Reading an antibody interface on a DUF5004 protein, mutant by mutant

A tryptophan on a helix rich in arginine and lysine was the landmark of this site. The target was a DUF5004 domain-containing protein from Butyricimonas, and the binder was an antibody Fv. All structures and binding effects here were computed, and only experiments could confirm them.

Target sequence: MKYIYTLFLVIMAFWGCQDVKIGCLDVNNAEYMPDTMLVRKELGVIQDDWNIVRQDRMRLKVKAPWVTNQIQGVIGTAPIQYSLYDVTATDGGDAEVFKKELKVRGGGILEMPFLPESPNGRYTVSLKVEAEEYSAIIENVFTFVIRQR

Starting Fv: VH: DVQLQESGPSLVKPSQTLSLTCSVTGDFDEDEFWSWIRKFPGNRLEYMGYVSYKGHTYYNPSLKSRISITRDTSKNQYYLDLNSVTTEDTATYYCANEPFDYWGQGTLVTVSA VL: DIVLTQSPATLSVTPGNSVSLSCRASQSVYFFFHWYQQKSHESPRLLIKYIEKRDSGIPSRFRGRGRGTRFRLSINSVETEDFGMYFCQQLQGDPVTFGGGTKLEIK

A model of the two together, with the target as the first chain:
């Protein structure tokens, strides 16, 4: 009886003595603003929207890559690392070609080359986010639409 | 290379129209956008608008219907008209291409009675 | 309008030292972001285009970086010819807007 009660107290003490993880990671409100990017392989052909004419002209002159904003709403203990988790391709896309071309930069900035080899289609990106003792997956957080014009 | 030169009056009376000319010389692209920018006393820069190589215009909403940018492509000249000026329109006026790698020397325009 | 806020307003530095100038945007700017230098009685001169690309003839001591709403211009080992005004600019949204400027002056 006495030894059973003592063993029970020891078990209860070990049950309550779990180490608390240091830091935090919260991705519940993670988003891009905007959350979609239109990548057009043929630039300088749209002539009925002069803001597009202007932007295409500038992009063509320097072969500018297609660069997203950084992800918003990720709260966590620095440093926070972003990497590609998955790409789902629809509308004729090829996820494996796209994954080879996509760059994930600091702050969750996504970059595609000026003239991608990826087929036209719709590419939905999921990210892995890591802090020192935490990781999370942000599913379907950004979409690239690659088309000819 | 490309040279831009602003010309026009240095003094304009309130309520009148400020009219400036940008003359462009040199080896510039046929698809250029030409813009006007002004710098107020105190070093604040304001983009005023552009005229495209096909004659399309954009005007900063802050200037609304007071601004007109026109061109004469046979002379490679681009014109700024700013109507109903006040003393708050006193600034140095620049013309430039886009994306702003060539600028004129600037011309100071004072609006004073 | 996308508002660009530059800081500090004035930066005093002894030649040979390094400095960093900040520009914050009220909305995200993806790529179309430039830096200009303007010396007294001169026109603005393009330094850094598209966030980080030096214009032709710009010394390597000038470096641009940034993402989203936060942009910086670094000048390593400031030279006497570097003193003057520095402006950031965005061409992402209409109208094109400029920052209020940072004056770089000799200490």

Binder residues carry HC or LC for the heavy or light chain, numbered sequentially rather than by an antibody scheme. Residues without a chain label belong to the target.

In the starting model, HC Phe33 and the second HC loop surrounded the target's Trp50, while acidic binder residues paired with Arg54, Arg57 and Lys61. The LC covered Gln55, Met58 and the loop around Thr68 and Asn69. Each mutant was compared with the parent sequence, meaning the best design up to that point.

HC H56L/LC F32Y was expected to be a weaker binder. HC Leu56 still touched Trp50 but could not make the histidine's hydrogen bond. LC Tyr32 stayed against Gln55 and Met58 and added a hydrogen bond to the Gln55 backbone. HC Phe33 also lost Trp50 and Arg54, so the losses around the tryptophan may have outweighed that gain.

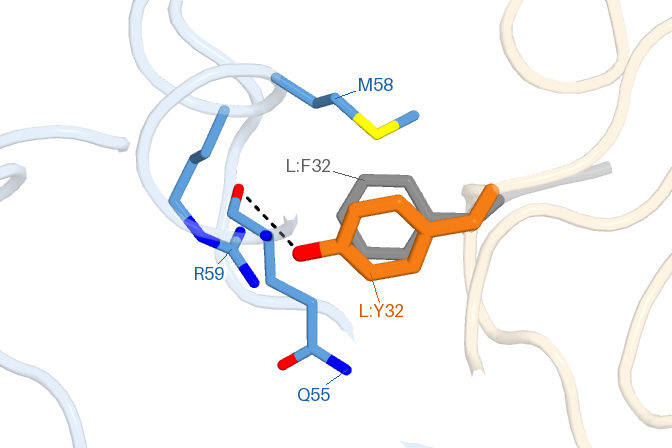
LC F32Y near Gln55, Met58 and Arg59, with the old side chain gray, the new one orange and target residues blue. Only one of the repeated predictions is pictured each time, with dashes for its possible hydrogen bonds; a bond that most other predictions lack is treated as absent in the text.

For HC S52A/LC V96I, the expectation was a much weaker binder. HC Ser52 had rested against Trp50, and LC Val96 had only grazed Arg54. The mutant could not be placed reliably on the target, leaving the cause unclear.

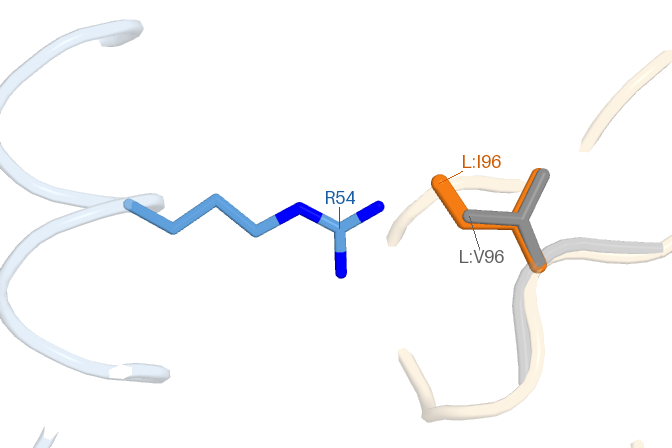
LC V96I beside Arg54, with the mutant laid onto the parent's pose.

LC S28N/F31L also came out as a weaker predicted binder. In the first LC loop, Ser28 had hydrogen-bonded to the target's Asn69, and LC Phe31 had lain against Ala64 and Pro65. With no trustworthy model of the new complex, neither mutation could be singled out.

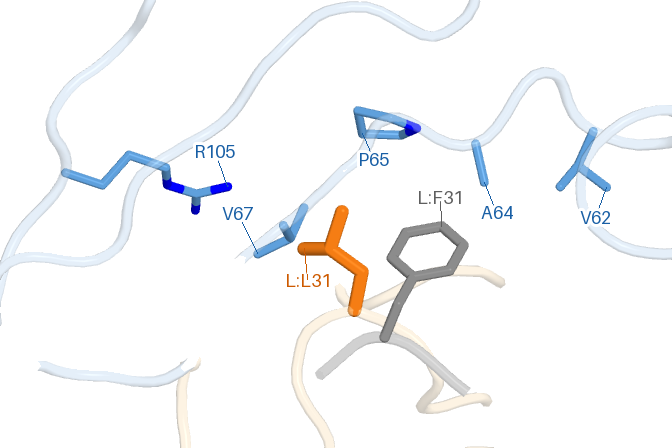
LC F31L among Val62, Ala64, Pro65 and Val67.

With LC Y30H/F31M, the Fv was expected to be a far weaker binder. The two original rings had covered Pro34, Thr68, Asn69, Ala64 and Pro65. Replacing both may have removed too much packing surface, although the mutant's binding geometry was too uncertain to check.

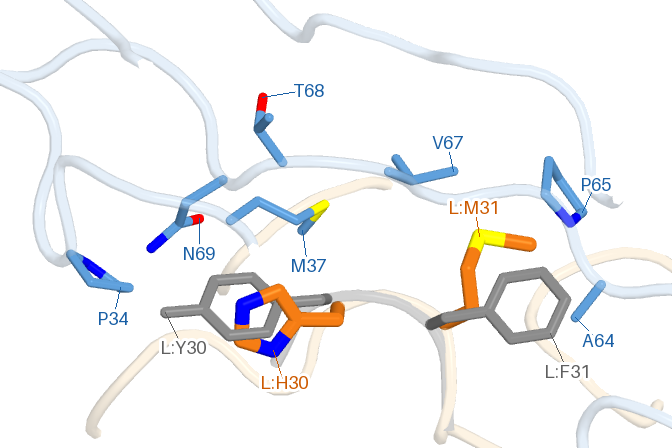
LC Y30H/F31M laid onto the parent's pose near Pro34, Ala64, Pro65, Thr68 and Asn69.

LC Y30Q alone was expected to be a stronger binder, and it became the parent sequence. Where tyrosine had leaned on Pro34, Thr68 and Asn69, glutamine lay along Val67, Thr68 and Asn69, hydrogen-bonding to Asn69 and the Val67 backbone. LC Ser28 moved its own hydrogen bond from Asn69 to the Gln70 backbone. A flexible amide, able to both donate and accept hydrogen bonds, probably suited this loop's polar groups.

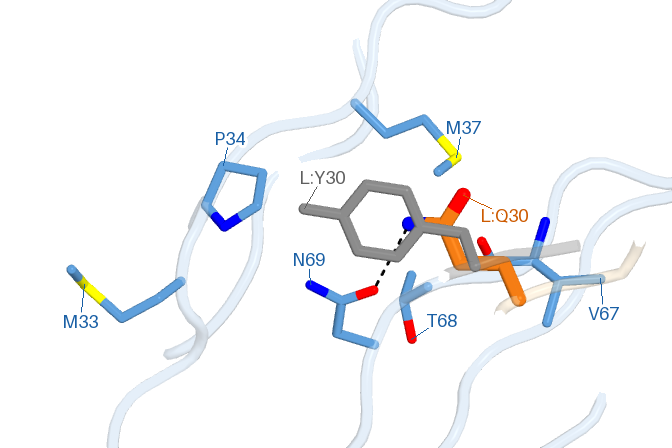
LC Y30Q beside Pro34, Val67, Thr68 and Asn69.

Adding HC K54H/P99T gave a weaker expected binder. HC Lys54 had touched Trp50, whereas histidine found no lasting partner. In the third HC loop, threonine merely exchanged proline's glancing contact with Met58 for one with Lys61. HC Glu98 gained a salt bridge to Arg57, but HC Glu32 lost its own.

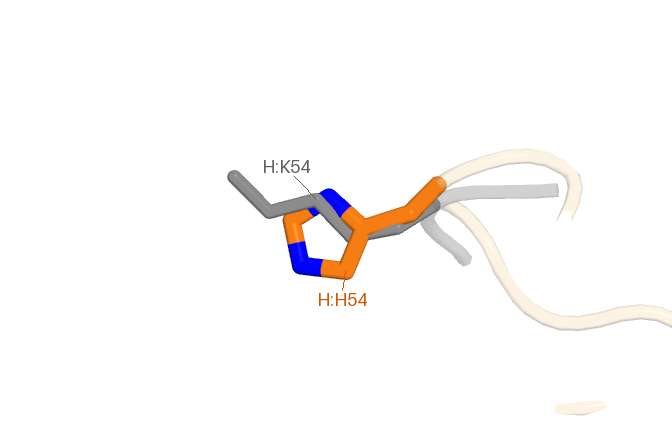
HC K54H, with the parent laid onto the new pose and no target residue close enough to draw.

LC Q30Y/D55E was predicted to bind more weakly than the parent sequence. Restoring LC Tyr30 recovered the Pro34 contact but gave up glutamine's hydrogen bonds to Val67 and Asn69. LC position 55 made no consistent target contact with either acid, so the reversion was the likelier cause.

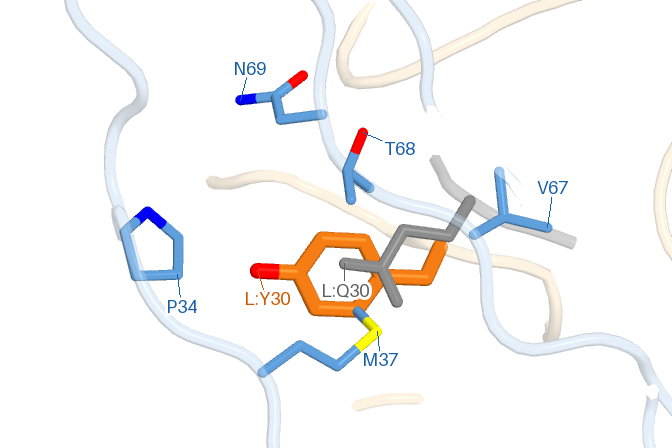
LC Q30Y near Pro34, Val67, Thr68 and Asn69.

HC P99Y/LC Q30Y was expected to be a stronger binder, and both mutations were carried forward. HC Tyr99 reached across Met58 and Lys61, where proline had only brushed Met58. LC Tyr30 again lacked glutamine's hydrogen bonds and now sat against Met37 and Thr68. This parent sequence differed from the start only by HC P99Y, which isolated that mutation as beneficial. The broad ring plausibly offered a good surface for methionine and the hydrocarbon part of lysine.

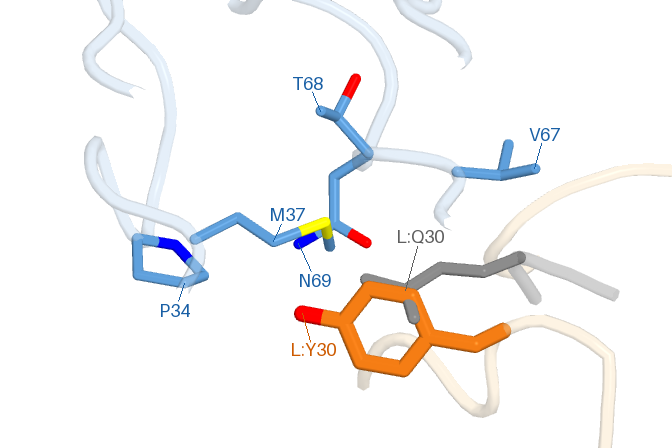
LC Q30Y with Met37, Thr68 and neighboring target residues.

HC Y99I made for a much weaker predicted binder. Isoleucine scarcely reached Met58 and Lys61, and LC Phe31 lost Met58 and Arg59 as well. Hydrophobicity alone was apparently insufficient, since a short, branched side chain could not span the same surface as the ring.

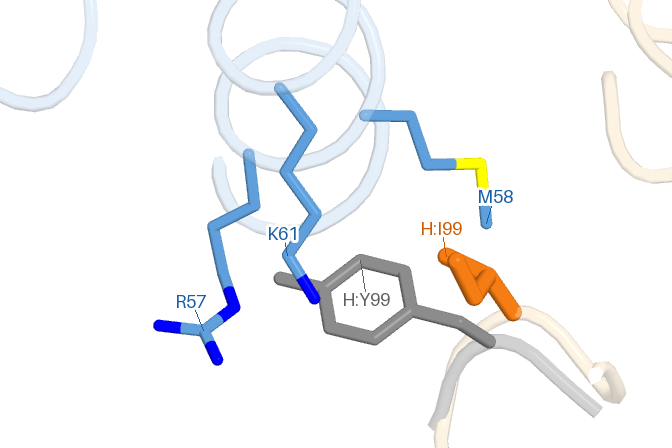
HC Y99I beside Arg57, Met58 and Lys61.

The LC F32V mutant was likewise expected to be a far weaker binder. Phenylalanine had covered both Gln55 and Met58, while valine kept only Met58. New hydrogen bonds from LC Tyr30 and LC Leu91 did not compensate, suggesting that this part of the helix needed a large side chain against it.

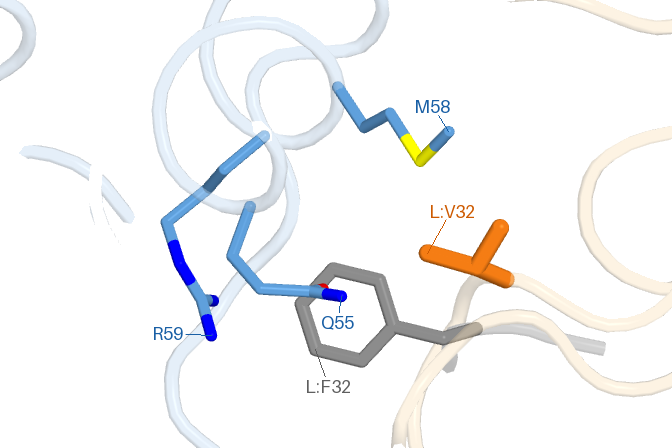
LC F32V facing Gln55, Met58 and Arg59.

HC Y50W/Y53F lowered the expected binding strength. HC Tyr50 had supported Arg54, but its replacement contacted the target's Trp50 instead. HC Phe53 lost tyrosine's contact with Arg57, and HC Phe33 came away from Trp50 and Arg54. Keeping both positions aromatic did not preserve the packing around the arginines.

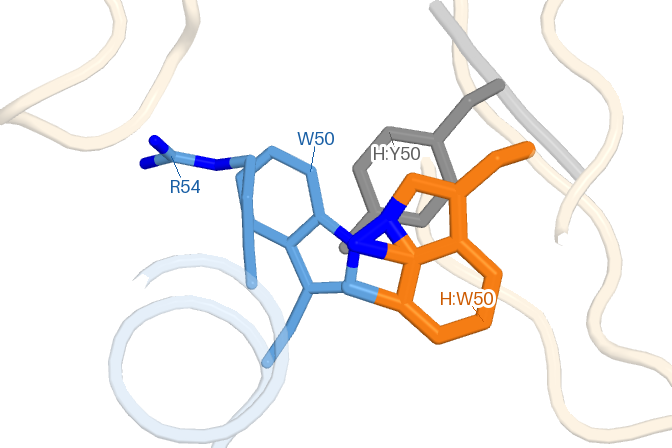
HC Y50W near the target's Trp50 and Arg54.

A much weaker binder was expected from HC E98H/LC F31K. HC Glu98 had formed a salt bridge with Arg57, and LC Phe31 had nestled among Met58, Arg59, Val62 and Ala64. No dependable pose emerged. Removing an acid and adding a lysine opposite a basic helix was plausibly unfavorable, as was losing the ring, but these effects could not be separated.

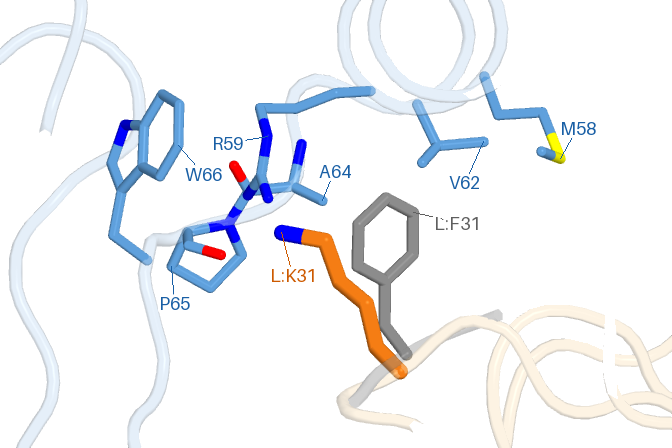
LC F31K laid onto the parent's pose near Met58, Arg59, Val62 and Ala64.

HC Y53A was expected to be a weaker binder. Alanine lost the ring's contact with Arg57, while HC Phe33 and HC Tyr50 both let go of Arg54. The tyrosine may have helped seat the neighboring aromatics in addition to touching the target itself.

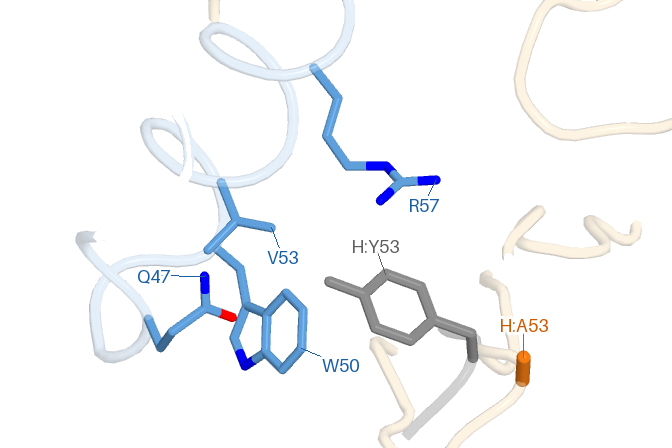
HC Y53A with Gln47, Trp50, Val53 and Arg57.

Combining HC F33P/Y99H gave a far weaker predicted binder. HC Phe33 had spanned Trp50, Val53, Arg54 and Arg57, whereas proline only skimmed Arg57. HC His99 retained the contacts with Met58 and Lys61. That pointed toward the proline as the main problem, though neither mutation was tested alone.

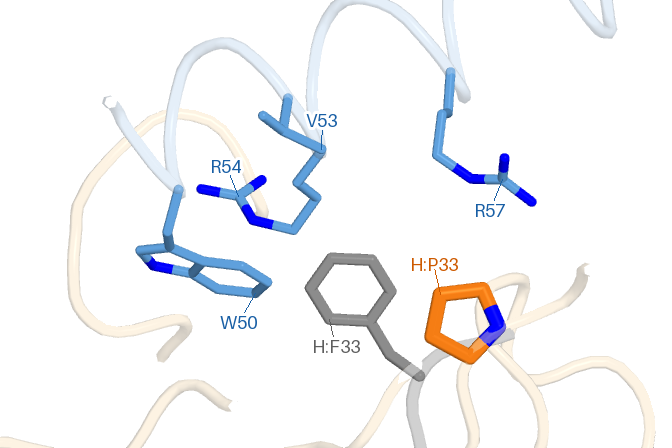
HC F33P opposite Trp50, Val53, Arg54 and Arg57.

After LC Y30A, the Fv was expected to be a weaker binder. Alanine touched Val67 in place of Met37 and Thr68, and LC Phe31 slipped off Met58 and Arg59. A methyl group presumably supplied neither tyrosine's surface nor glutamine's hydrogen bonding.

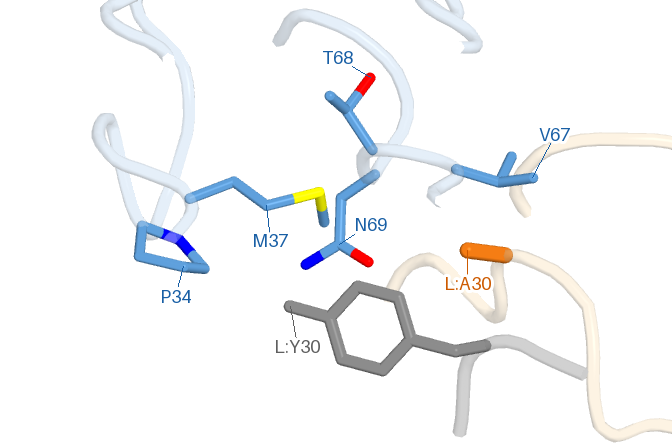
LC Y30A beside Met37, Val67 and Thr68.

HC K54D/LC Q92F was expected to be a stronger binder and became the parent sequence. In the third LC loop, the backbone at position 92 had hydrogen-bonded to Asn51 and Gln55. With phenylalanine it bonded to Arg54 and Gln55, and the residue also lay against Gln55. HC Asp54 gave up lysine's Trp50 contact and made no stable replacement, though its negative charge may have suited the basic helix at a distance. Either mutation, or both, could have supplied the gain.

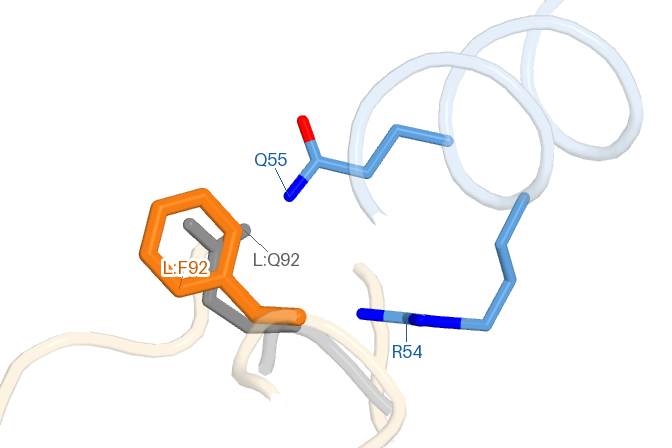
LC Q92F next to Arg54 and Gln55.

LC D94S/P95G left predicted binding about the same, so the parent sequence was kept. LC Asp94 had rested on Trp50, while serine made only faint contact with Asn51 and Arg54. Neither residue at LC position 95 engaged the target steadily. HC Phe33 and HC Tyr50 regained Arg54 as LC Tyr30 lost contacts, perhaps an even trade.

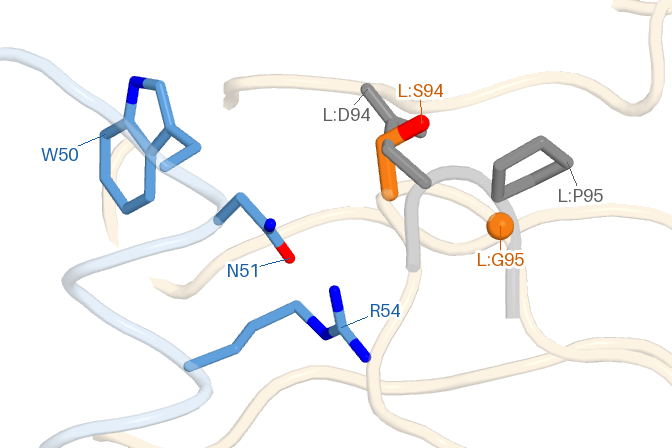
LC D94S/P95G near Trp50, Asn51 and Arg54.

The best design overall carried HC K54D/P99Y and LC Q92F, and it was expected to be a much stronger binder than the starting Fv, with a confidently modelled interface.

Final Fv: VH: DVQLQESGPSLVKPSQTLSLTCSVTGDFDEDEFWSWIRKFPGNRLEYMGYVSYDGHTYYNPSLKSRISITRDTSKNQYYLDLNSVTTEDTATYYCANEYFDYWGQGTLVTVSA VL: DIVLTQSPATLSVTPGNSVSLSCRASQSVYFFFHWYQQKSHESPRLLIKYIEKRDSGIPSRFRGRGRGTRFRLSINSVETEDFGMYFCQQLFGDPVTFGGGTKLEIK

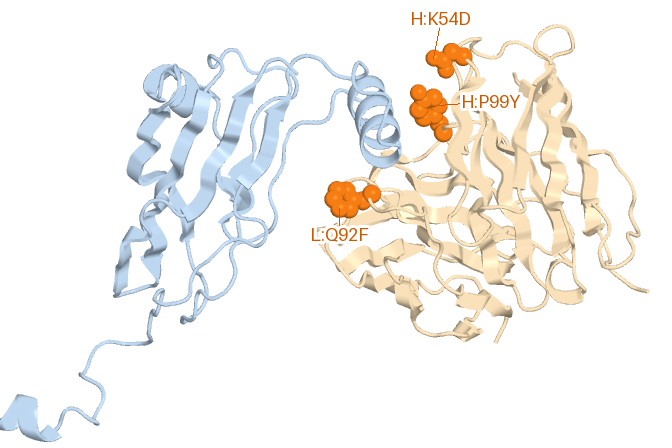
The final complex, with the target pale blue, the binder pale orange and side chains that differ from the start as orange spheres.

The predictions favored broad aromatic side chains along the target's helix. The clearest cases were HC Tyr99 by Lys61, LC Phe32 on Gln55 and Met58, and HC Tyr53, although the latter's Arg57 contact was absent from the final model. Paired mutants gave less direct support to HC Phe33 on Val53 and Arg57, LC Phe31 on Arg59 and Ala64, and LC Phe92 on Gln55. The target's Trp50 ended up against HC Tyr47, HC Tyr50 and HC Tyr58.

On the polar side, the favored design kept HC Glu98 paired with Arg57 and offered backbone hydrogen bonds from the third LC loop to Arg54 and Gln55. At LC position 30, glutamine was preferred to tyrosine and tyrosine to alanine, but glutamine was never tried alongside HC Tyr99. The predictions argued against shrinking the helix-facing rings to small or branched side chains and, more tentatively, against adding positive charge opposite this basic surface.